# Mutating a nanobody against a Campylobacter concisus protein

The target is a DUF6908 domain-containing protein from Campylobacter concisus.

Target sequence: MKVLDKEAEAIFRKLLELLGRREHLKIDNSNGVFKPLSIQKLDKNRIALTHYGELNGDLMADPDMEFEIGEDYIKPLTYQNDYMGYFTDNPDAEFANMWLRNIKEQQKL

Starting nanobody, numbered sequentially along the chain: EVQLVESGGGLVQAGESLRLSCAASGSVTVGGSAGWYRQPPGKQREGVAAISSYNLAGYAESVKGRFAISKANAKNTVYLQMNSLRPEDTAVYYCKVRKEEIYYWGQGTQVTVSS

The predicted pose of the binder on its target:
Amino acid sequence: MKVLDKEAEAIFRKLLELLGRREHLKIDNSNGVFKPLSIQKLDKNRIALTHYGELNGDLMADPDMEFEIGEDYIKPLTYQNDYMGYFTDNPDAEFANMWLRNIKEQQKL
Amino acid sequence: EVQLVESGGGLVQAGESLRLSCAASGSVTVGGSAGWYRQPPGKQREGVAAISSYNLAGYAESVKGRFAISKANAKNTVYLQMNSLRPEDTAVYYCKVRKEEIYYWGQGTQVTVSS
Repeated sequence: MKVLDKEAEAIFRKLLELLGRREHLKIDNSNGVFKPLSIQKLDKNRIALTHYGELNGDLMADPDMEFEIGEDYIKPLTYQNDYMGYFTDNPDAEFANMWLRNIKEQQKL
Repeated sequence: EVQLVESGGGLVQAGESLRLSCAASGSVTVGGSAGWYRQPPGKQREGVAAISSYNLAGYAESVKGRFAISKANAKNTVYLQMNSLRPEDTAVYYCKVRKEEIYYWGQGTQVTVSS
């Protein structure tokens, strides 16, 4: 499965609406109960979503995923976890689907 | 703006090696997460390698065992050692570094591998 399922895509489209014309947005609708979500426009049709932790003053992606934004699809492109030193250009779309559902609940989207 | 300068690209034969460097400006450091991406002719930019602040590295499947990412914090520079180059490695290579929660790209350096 290479693209987000329809529920996850709808969640992502809501995040894009919140991002608007900005290059970056940090969403924290839980008053710090859950990690804020960082959204960054990397290119015309490429968006990064990141949860950050901190280790000894360094920001640590946990995870960072990049996505291709199409007119009628959204496709995961990469997955990165700085705590594990892990990077792949063949990410698991099922993980992305679950992560976006979690983000929706955590950030009351 | 953050300035990243890639160097080390060029024209090489298949099987040869190149070492890319990305020197970051003093307003951004490579001490955090850094990475290398590439854009092959006519294709979208794709991820190649990433390295964490603790020097833990990960790679795209197509380059595992051939490429090695490293960094020298004292020189504020990230490197990509590319061995056993193949024609499909032909691309413009970009470094990516993060300042706070914002990623920045360099201008890119061309790598061309002839068969």

All structures and binding effects here are computed estimates, and none has been tested by experiment.

## 1. I102E

Ile102, in the binder's CDR3, packs against target His24 and Gln40. What happens when it becomes glutamate?

Predicted binding is much weaker, and the mutant has no reliable docked position. A charge is probably a poor substitute for nonpolar packing here.

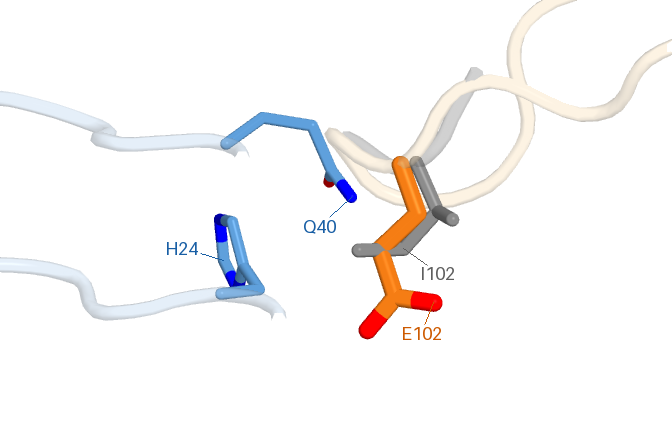
I102E beside target His24 and Gln40, with the old side chain gray, the new one orange and target residues blue. The close-ups each come from a single predicted structure, whose polar contacts are dashed; the text goes by what most predictions agree on, which may be fewer bonds.

## 2. Y54H

CDR2's Tyr54 rests on target Leu55 and Met60 and hydrogen-bonds to Asn56. How does histidine compare?

The mutation is predicted to be neutral, so the parent stays. His54 keeps both packing partners and bonds instead to target Asp58 and the Leu55 backbone, apparently an even exchange.

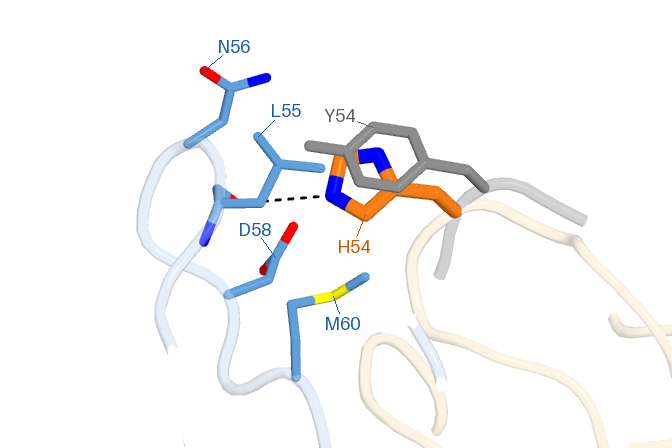
Y54H with target Leu55, Asn56, Asp58 and Met60.

## 3. G58T

Gly58 of CDR2 only grazes target Gly85 and Phe87. What does threonine do here?

It is predicted to be strongly deleterious, leaving the binding mode uncertain. There may be no room for a side chain, or the binder may need a backbone shape that favors glycine.

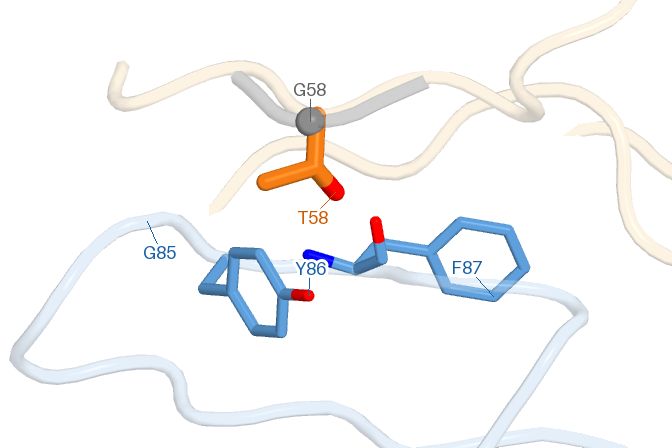
G58T laid onto the parent's pose, near target Gly85, Tyr86 and Phe87.

## 4. E101W

In CDR3, Glu101 forms a salt bridge with target Lys26, hydrogen-bonds to Ser38 and packs against Lys26 and Tyr52. How does tryptophan fare?

The mutant is far inferior by the score and cannot be placed with confidence. Tryptophan cannot pair with lysine's charge as glutamate does, and its bulk may add to the cost.

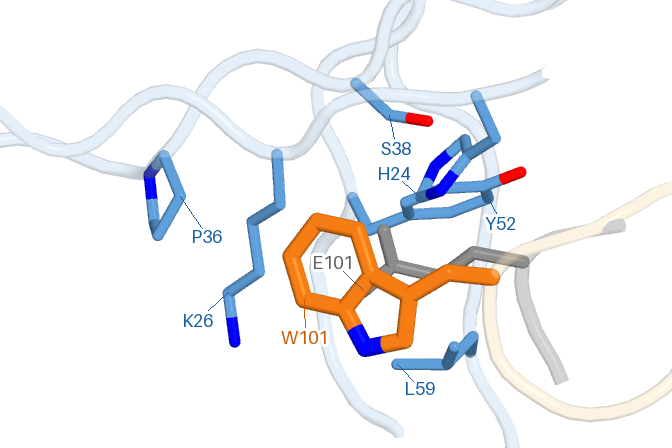
E101W among target His24, Lys26, Pro36, Ser38, Tyr52 and Leu59.

## 5. E101G

What if the same Glu101, with its contacts to target Lys26, Ser38 and Tyr52, becomes glycine?

Predicted binding is again much weaker, with no dependable complex. Since both the largest and smallest residues fare badly, loss of the carboxylate is the likeliest shared cause.

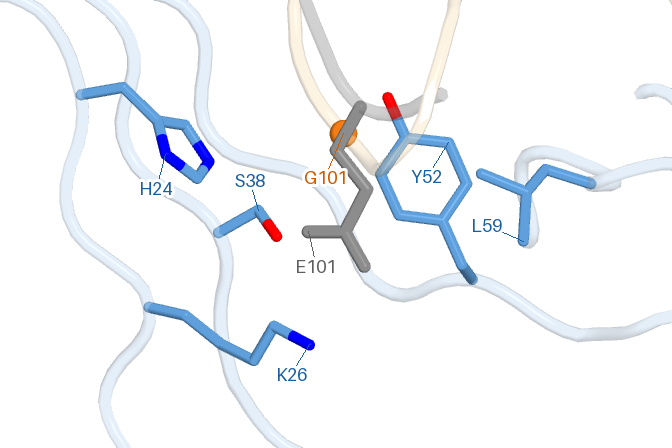
E101G among target His24, Lys26, Ser38, Tyr52 and Leu59.

## 6. Y59L, K96E and I102T

CDR2's Tyr59 brushes target Phe87. In CDR3, Lys96 forms a salt bridge with target Glu66, and Ile102 packs on His24 and Gln40. What follows from changing them to leucine, glutamate and threonine?

The combination is predicted to be highly deleterious, and no convincing pose emerges. K96E would set two negative charges against each other, but its effect cannot be separated from the others.

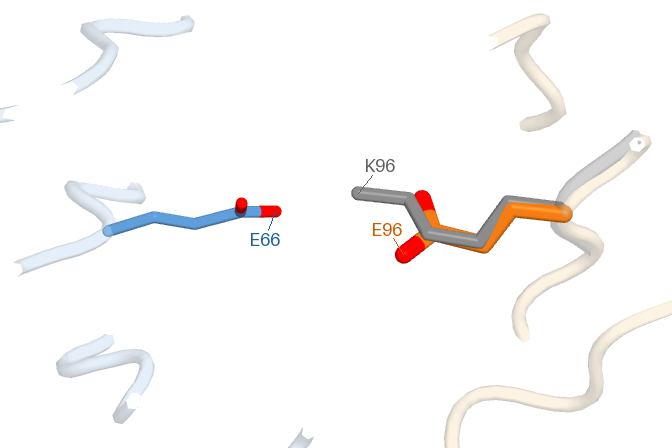
K96E laid onto the parent's pose, with target Glu66.

## 7. I102W

How does tryptophan compare with the binder's Ile102 against target His24 and Gln40?

Predicted binding is stronger, and this mutant becomes the parent. Trp102 keeps both contacts and adds target Leu25, Lys26 and Ser38. Its broad ring probably extends the nonpolar packing that glutamate could not supply.

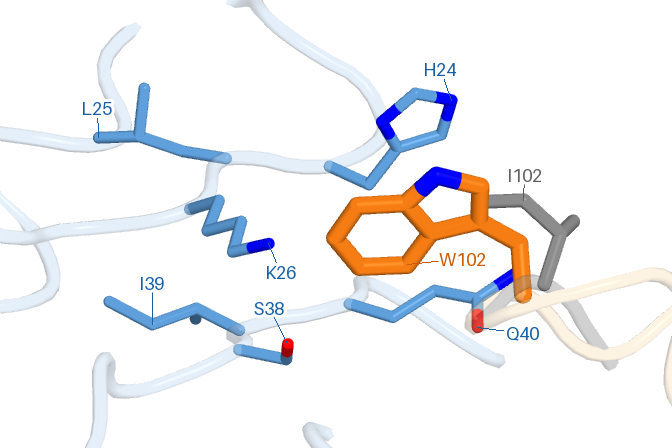
I102W with target His24, Leu25, Lys26, Ser38, Ile39 and Gln40.

## 8. G58S

The binder's Gly58 still makes only glancing contact with target Gly85 and Phe87. What is the effect of serine?

The mutant is far inferior by the score, with no trustworthy docking. Serine is smaller than threonine yet fares similarly, suggesting a need for glycine's minimal size or backbone freedom.

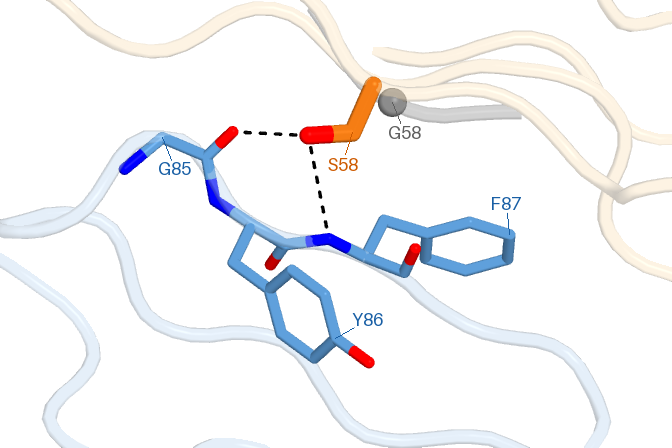
G58S near target Gly85, Tyr86 and Phe87.

## 9. S53N

In this parent, CDR2's Ser53 lies just within reach of target Asp58 and Met60. What does asparagine change?

Predicted binding is about the same, and the mutation is not kept. Asn53 packs on target Met60 and hydrogen-bonds to the Leu59 backbone. That bond may only repay the cost of removing water from the polar groups.

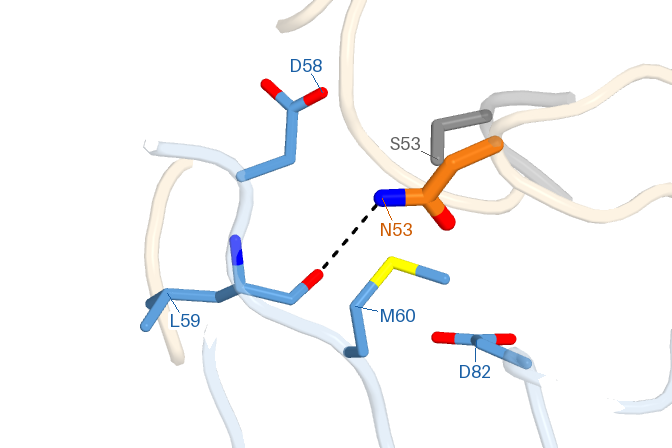
S53N with target Asp58, Leu59, Met60 and Asp82.

## 10. Y103I

CDR3's Tyr103 packs on target Leu42 and Asp64, hydrogen-bonds to Asp64, and uses its backbone to bond with Gln40. How does isoleucine perform?

Predicted binding is much stronger, making this the new parent. Ile103 retains the Gln40 bond and Leu42 packing but lets go of Asp64.

Other contacts rearrange. The binder's Arg98 now packs on target Asp64 and hydrogen-bonds to Tyr52, giving up its Asp82 salt bridge and its bond to the Leu59 backbone. Binder Ser33 gains a bond to target Asp82, while binder Glu101 loses a backbone bond to Tyr52. A compact hydrophobic residue plausibly suits Leu42 while freeing room for Arg98 beside Asp64.

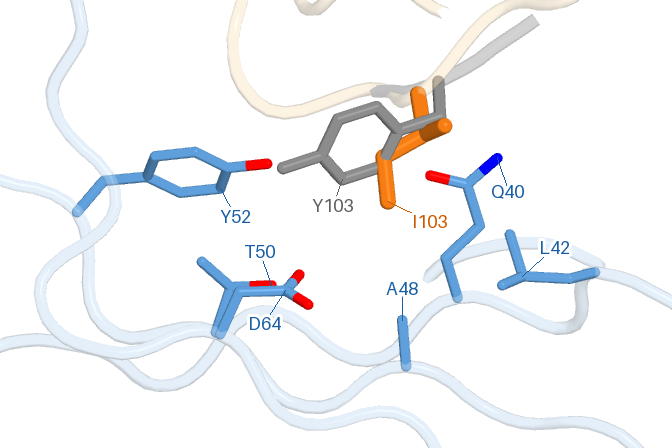
Y103I with target Gln40, Leu42, Ala48, Thr50, Tyr52 and Asp64.

## 11. S52N, S53R and W102I

In CDR2, Ser52 packs on target Asp82, and Ser53 now touches and hydrogen-bonds to Asp58. CDR3's Trp102 now rests on target Glu23 and His24. What results from asparagine, arginine and a return to isoleucine, respectively?

The set is predicted to be beneficial, and all three mutations are carried forward. Asn52 bonds to the target's Asp82 backbone and packs on Asp82 and Gly85. Arg53 forms a salt bridge with Asp58 and lies against Leu55 and Met60, while Ile102 keeps only His24. Arginine's long chain and charged tip seem suited to this mixed nonpolar and acidic patch, though no single mutation can be credited.

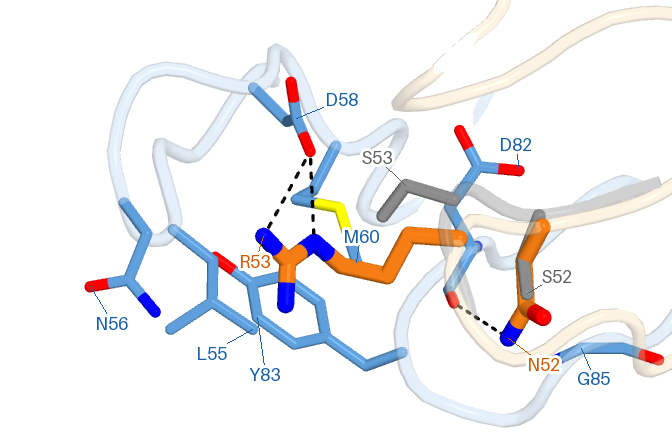
S53R and S52N with target Leu55, Asn56, Asp58, Met60, Asp82, Tyr83 and Gly85.

## 12. A50W

Ala50 of CDR2 sits against target Phe87. What happens with tryptophan in its place?

Predicted binding is weaker, so alanine stays. Trp50 touches target Gln80, Asp82, Gly85, Tyr86 and Phe87 and hydrogen-bonds to Asp82. These added contacts do not explain the loss; crowding is one possibility.

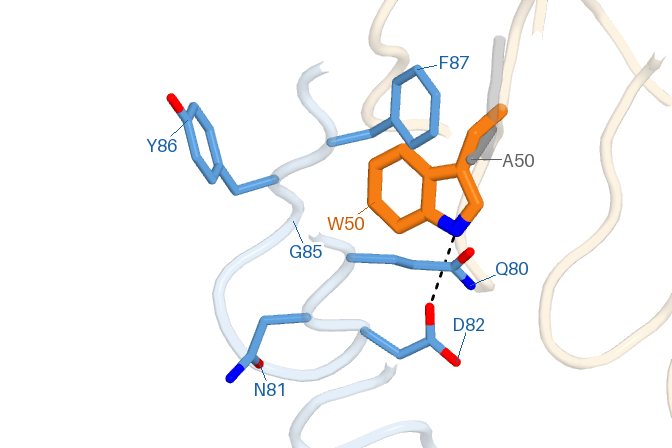
A50W with target Gln80, Asn81, Asp82, Gly85, Tyr86 and Phe87.

## 13. S33G

CDR1's Ser33 hydrogen-bonds to target Asp82. How does glycine compare?

The mutant is level with the parent by the score and is not adopted. Gly33 makes no lasting target contact, so the serine's bond probably contributes little.

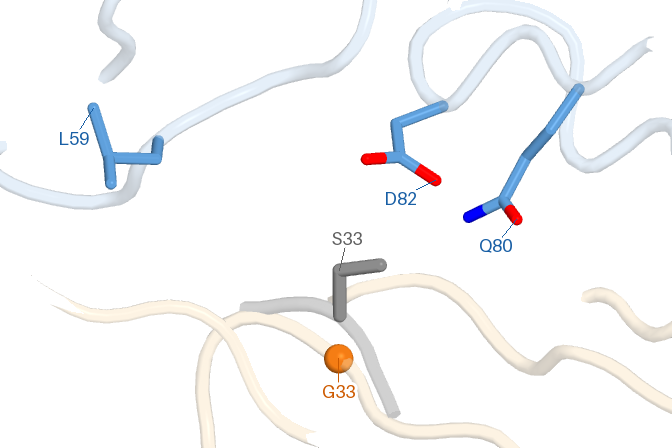
S33G near target Leu59, Gln80 and Asp82.

## 14. G31A

Gly31, also in CDR1, skims target Asp58. What does an added methyl group do?

The mutation is predicted to be neutral, and the parent is retained. Ala31 touches Asp58 just as lightly, suggesting a peripheral position with some room to spare.

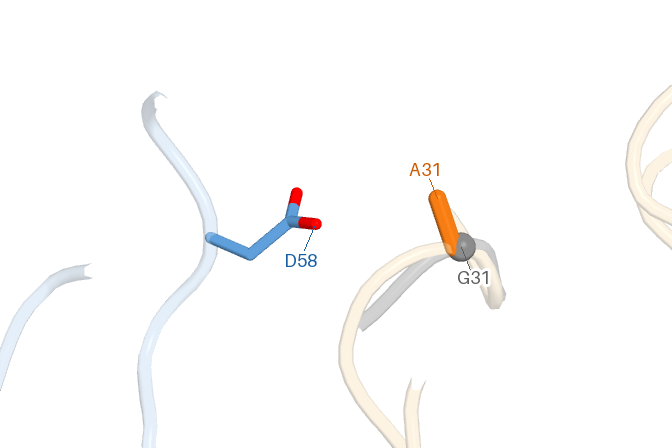
G31A near target Asp58.

## 15. A50F, Y59I and I102N

The binder's Ala50 packs on target Phe87, Tyr59 grazes that same residue, and Ile102 rests on target His24. How do phenylalanine, isoleucine and asparagine fare together?

Predicted binding is much weaker, and the model finds no reliable arrangement. Bulk at 50 and polarity at 102 both echo earlier losses, but any of the three mutations could be responsible.

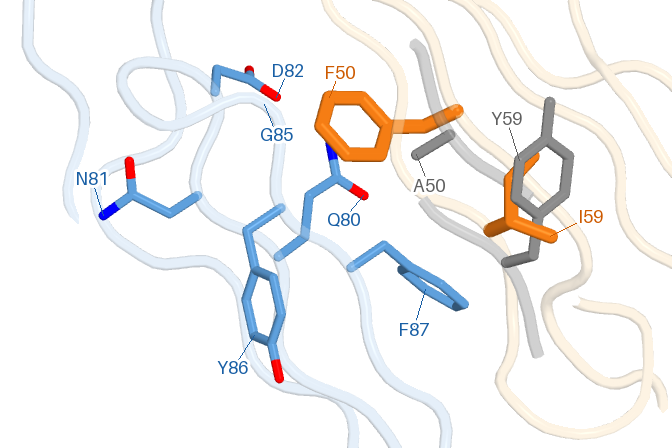
A50F and Y59I with target Gln80, Asn81, Asp82, Gly85, Tyr86 and Phe87.

## 16. S33N, Y54F and R98A

The binder's Ser33 bonds to target Asp82, and Tyr54 packs on Leu55. Arg98 lies against target Tyr52 and Asp64, with a hydrogen bond to the first and a salt bridge to the second. What follows from asparagine, phenylalanine and alanine at these positions?

The mutant is inferior by the score. Asn33 bonds to the target's Leu59 backbone, Phe54 keeps Leu55, and Ala98 retains only packing on Tyr52. Binder Ala50 and Arg53 gain packing on target Gln80 and Asp58, respectively. Losing Arg98's polar contacts is the likeliest cost, since 33 and 54 each tolerated an earlier substitution, but R98A is not tested alone.

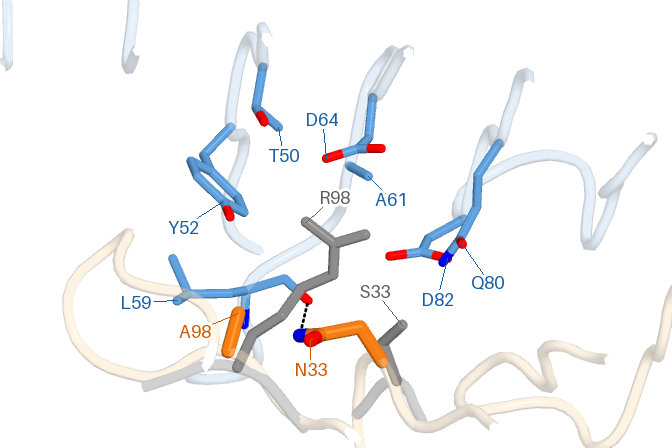
R98A and S33N with target Thr50, Tyr52, Leu59, Ala61, Asp64, Gln80 and Asp82.

## The best design and what the target favors

Mutant 11 is the best overall, differing from the start by S52N, S53R and Y103I. Its interface is modeled with confidence, and its predicted binding is much stronger than the starting design's.

Final sequence: EVQLVESGGGLVQAGESLRLSCAASGSVTVGGSAGWYRQPPGKQREGVAAINRYNLAGYAESVKGRFAISKANAKNTVYLQMNSLRPEDTAVYYCKVRKEEIIYWGQGTQVTVSS

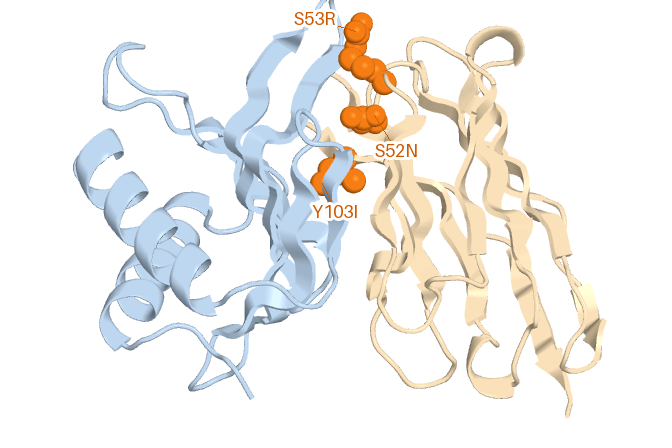
The final complex, with the target pale blue, the binder pale orange and side chains that differ from the start as orange spheres.

The predictions favor a CDR3 that matches the charges on the target's strands: Glu101 against target Lys26, Lys96 against Glu66, and Arg98 against Asp64 and Tyr52. Only Glu101 is tested on its own. Beside these, they favor compact, hydrophobic isoleucine at 103 on target Leu42, and isoleucine or tryptophan at 102 on His24.

In CDR2, they favor alanine at 50 and glycine at 58 near target Phe87. Asn52 beside target Asp82 and Arg53 beside Asp58 are supported as part of a combined change. Binder positions 31, 33 and 54 tolerate the single substitutions tried.

The predictions argue against removing the acid at 101, introducing one at 102, placing a bulky ring at 50, or adding even a small side chain at 58.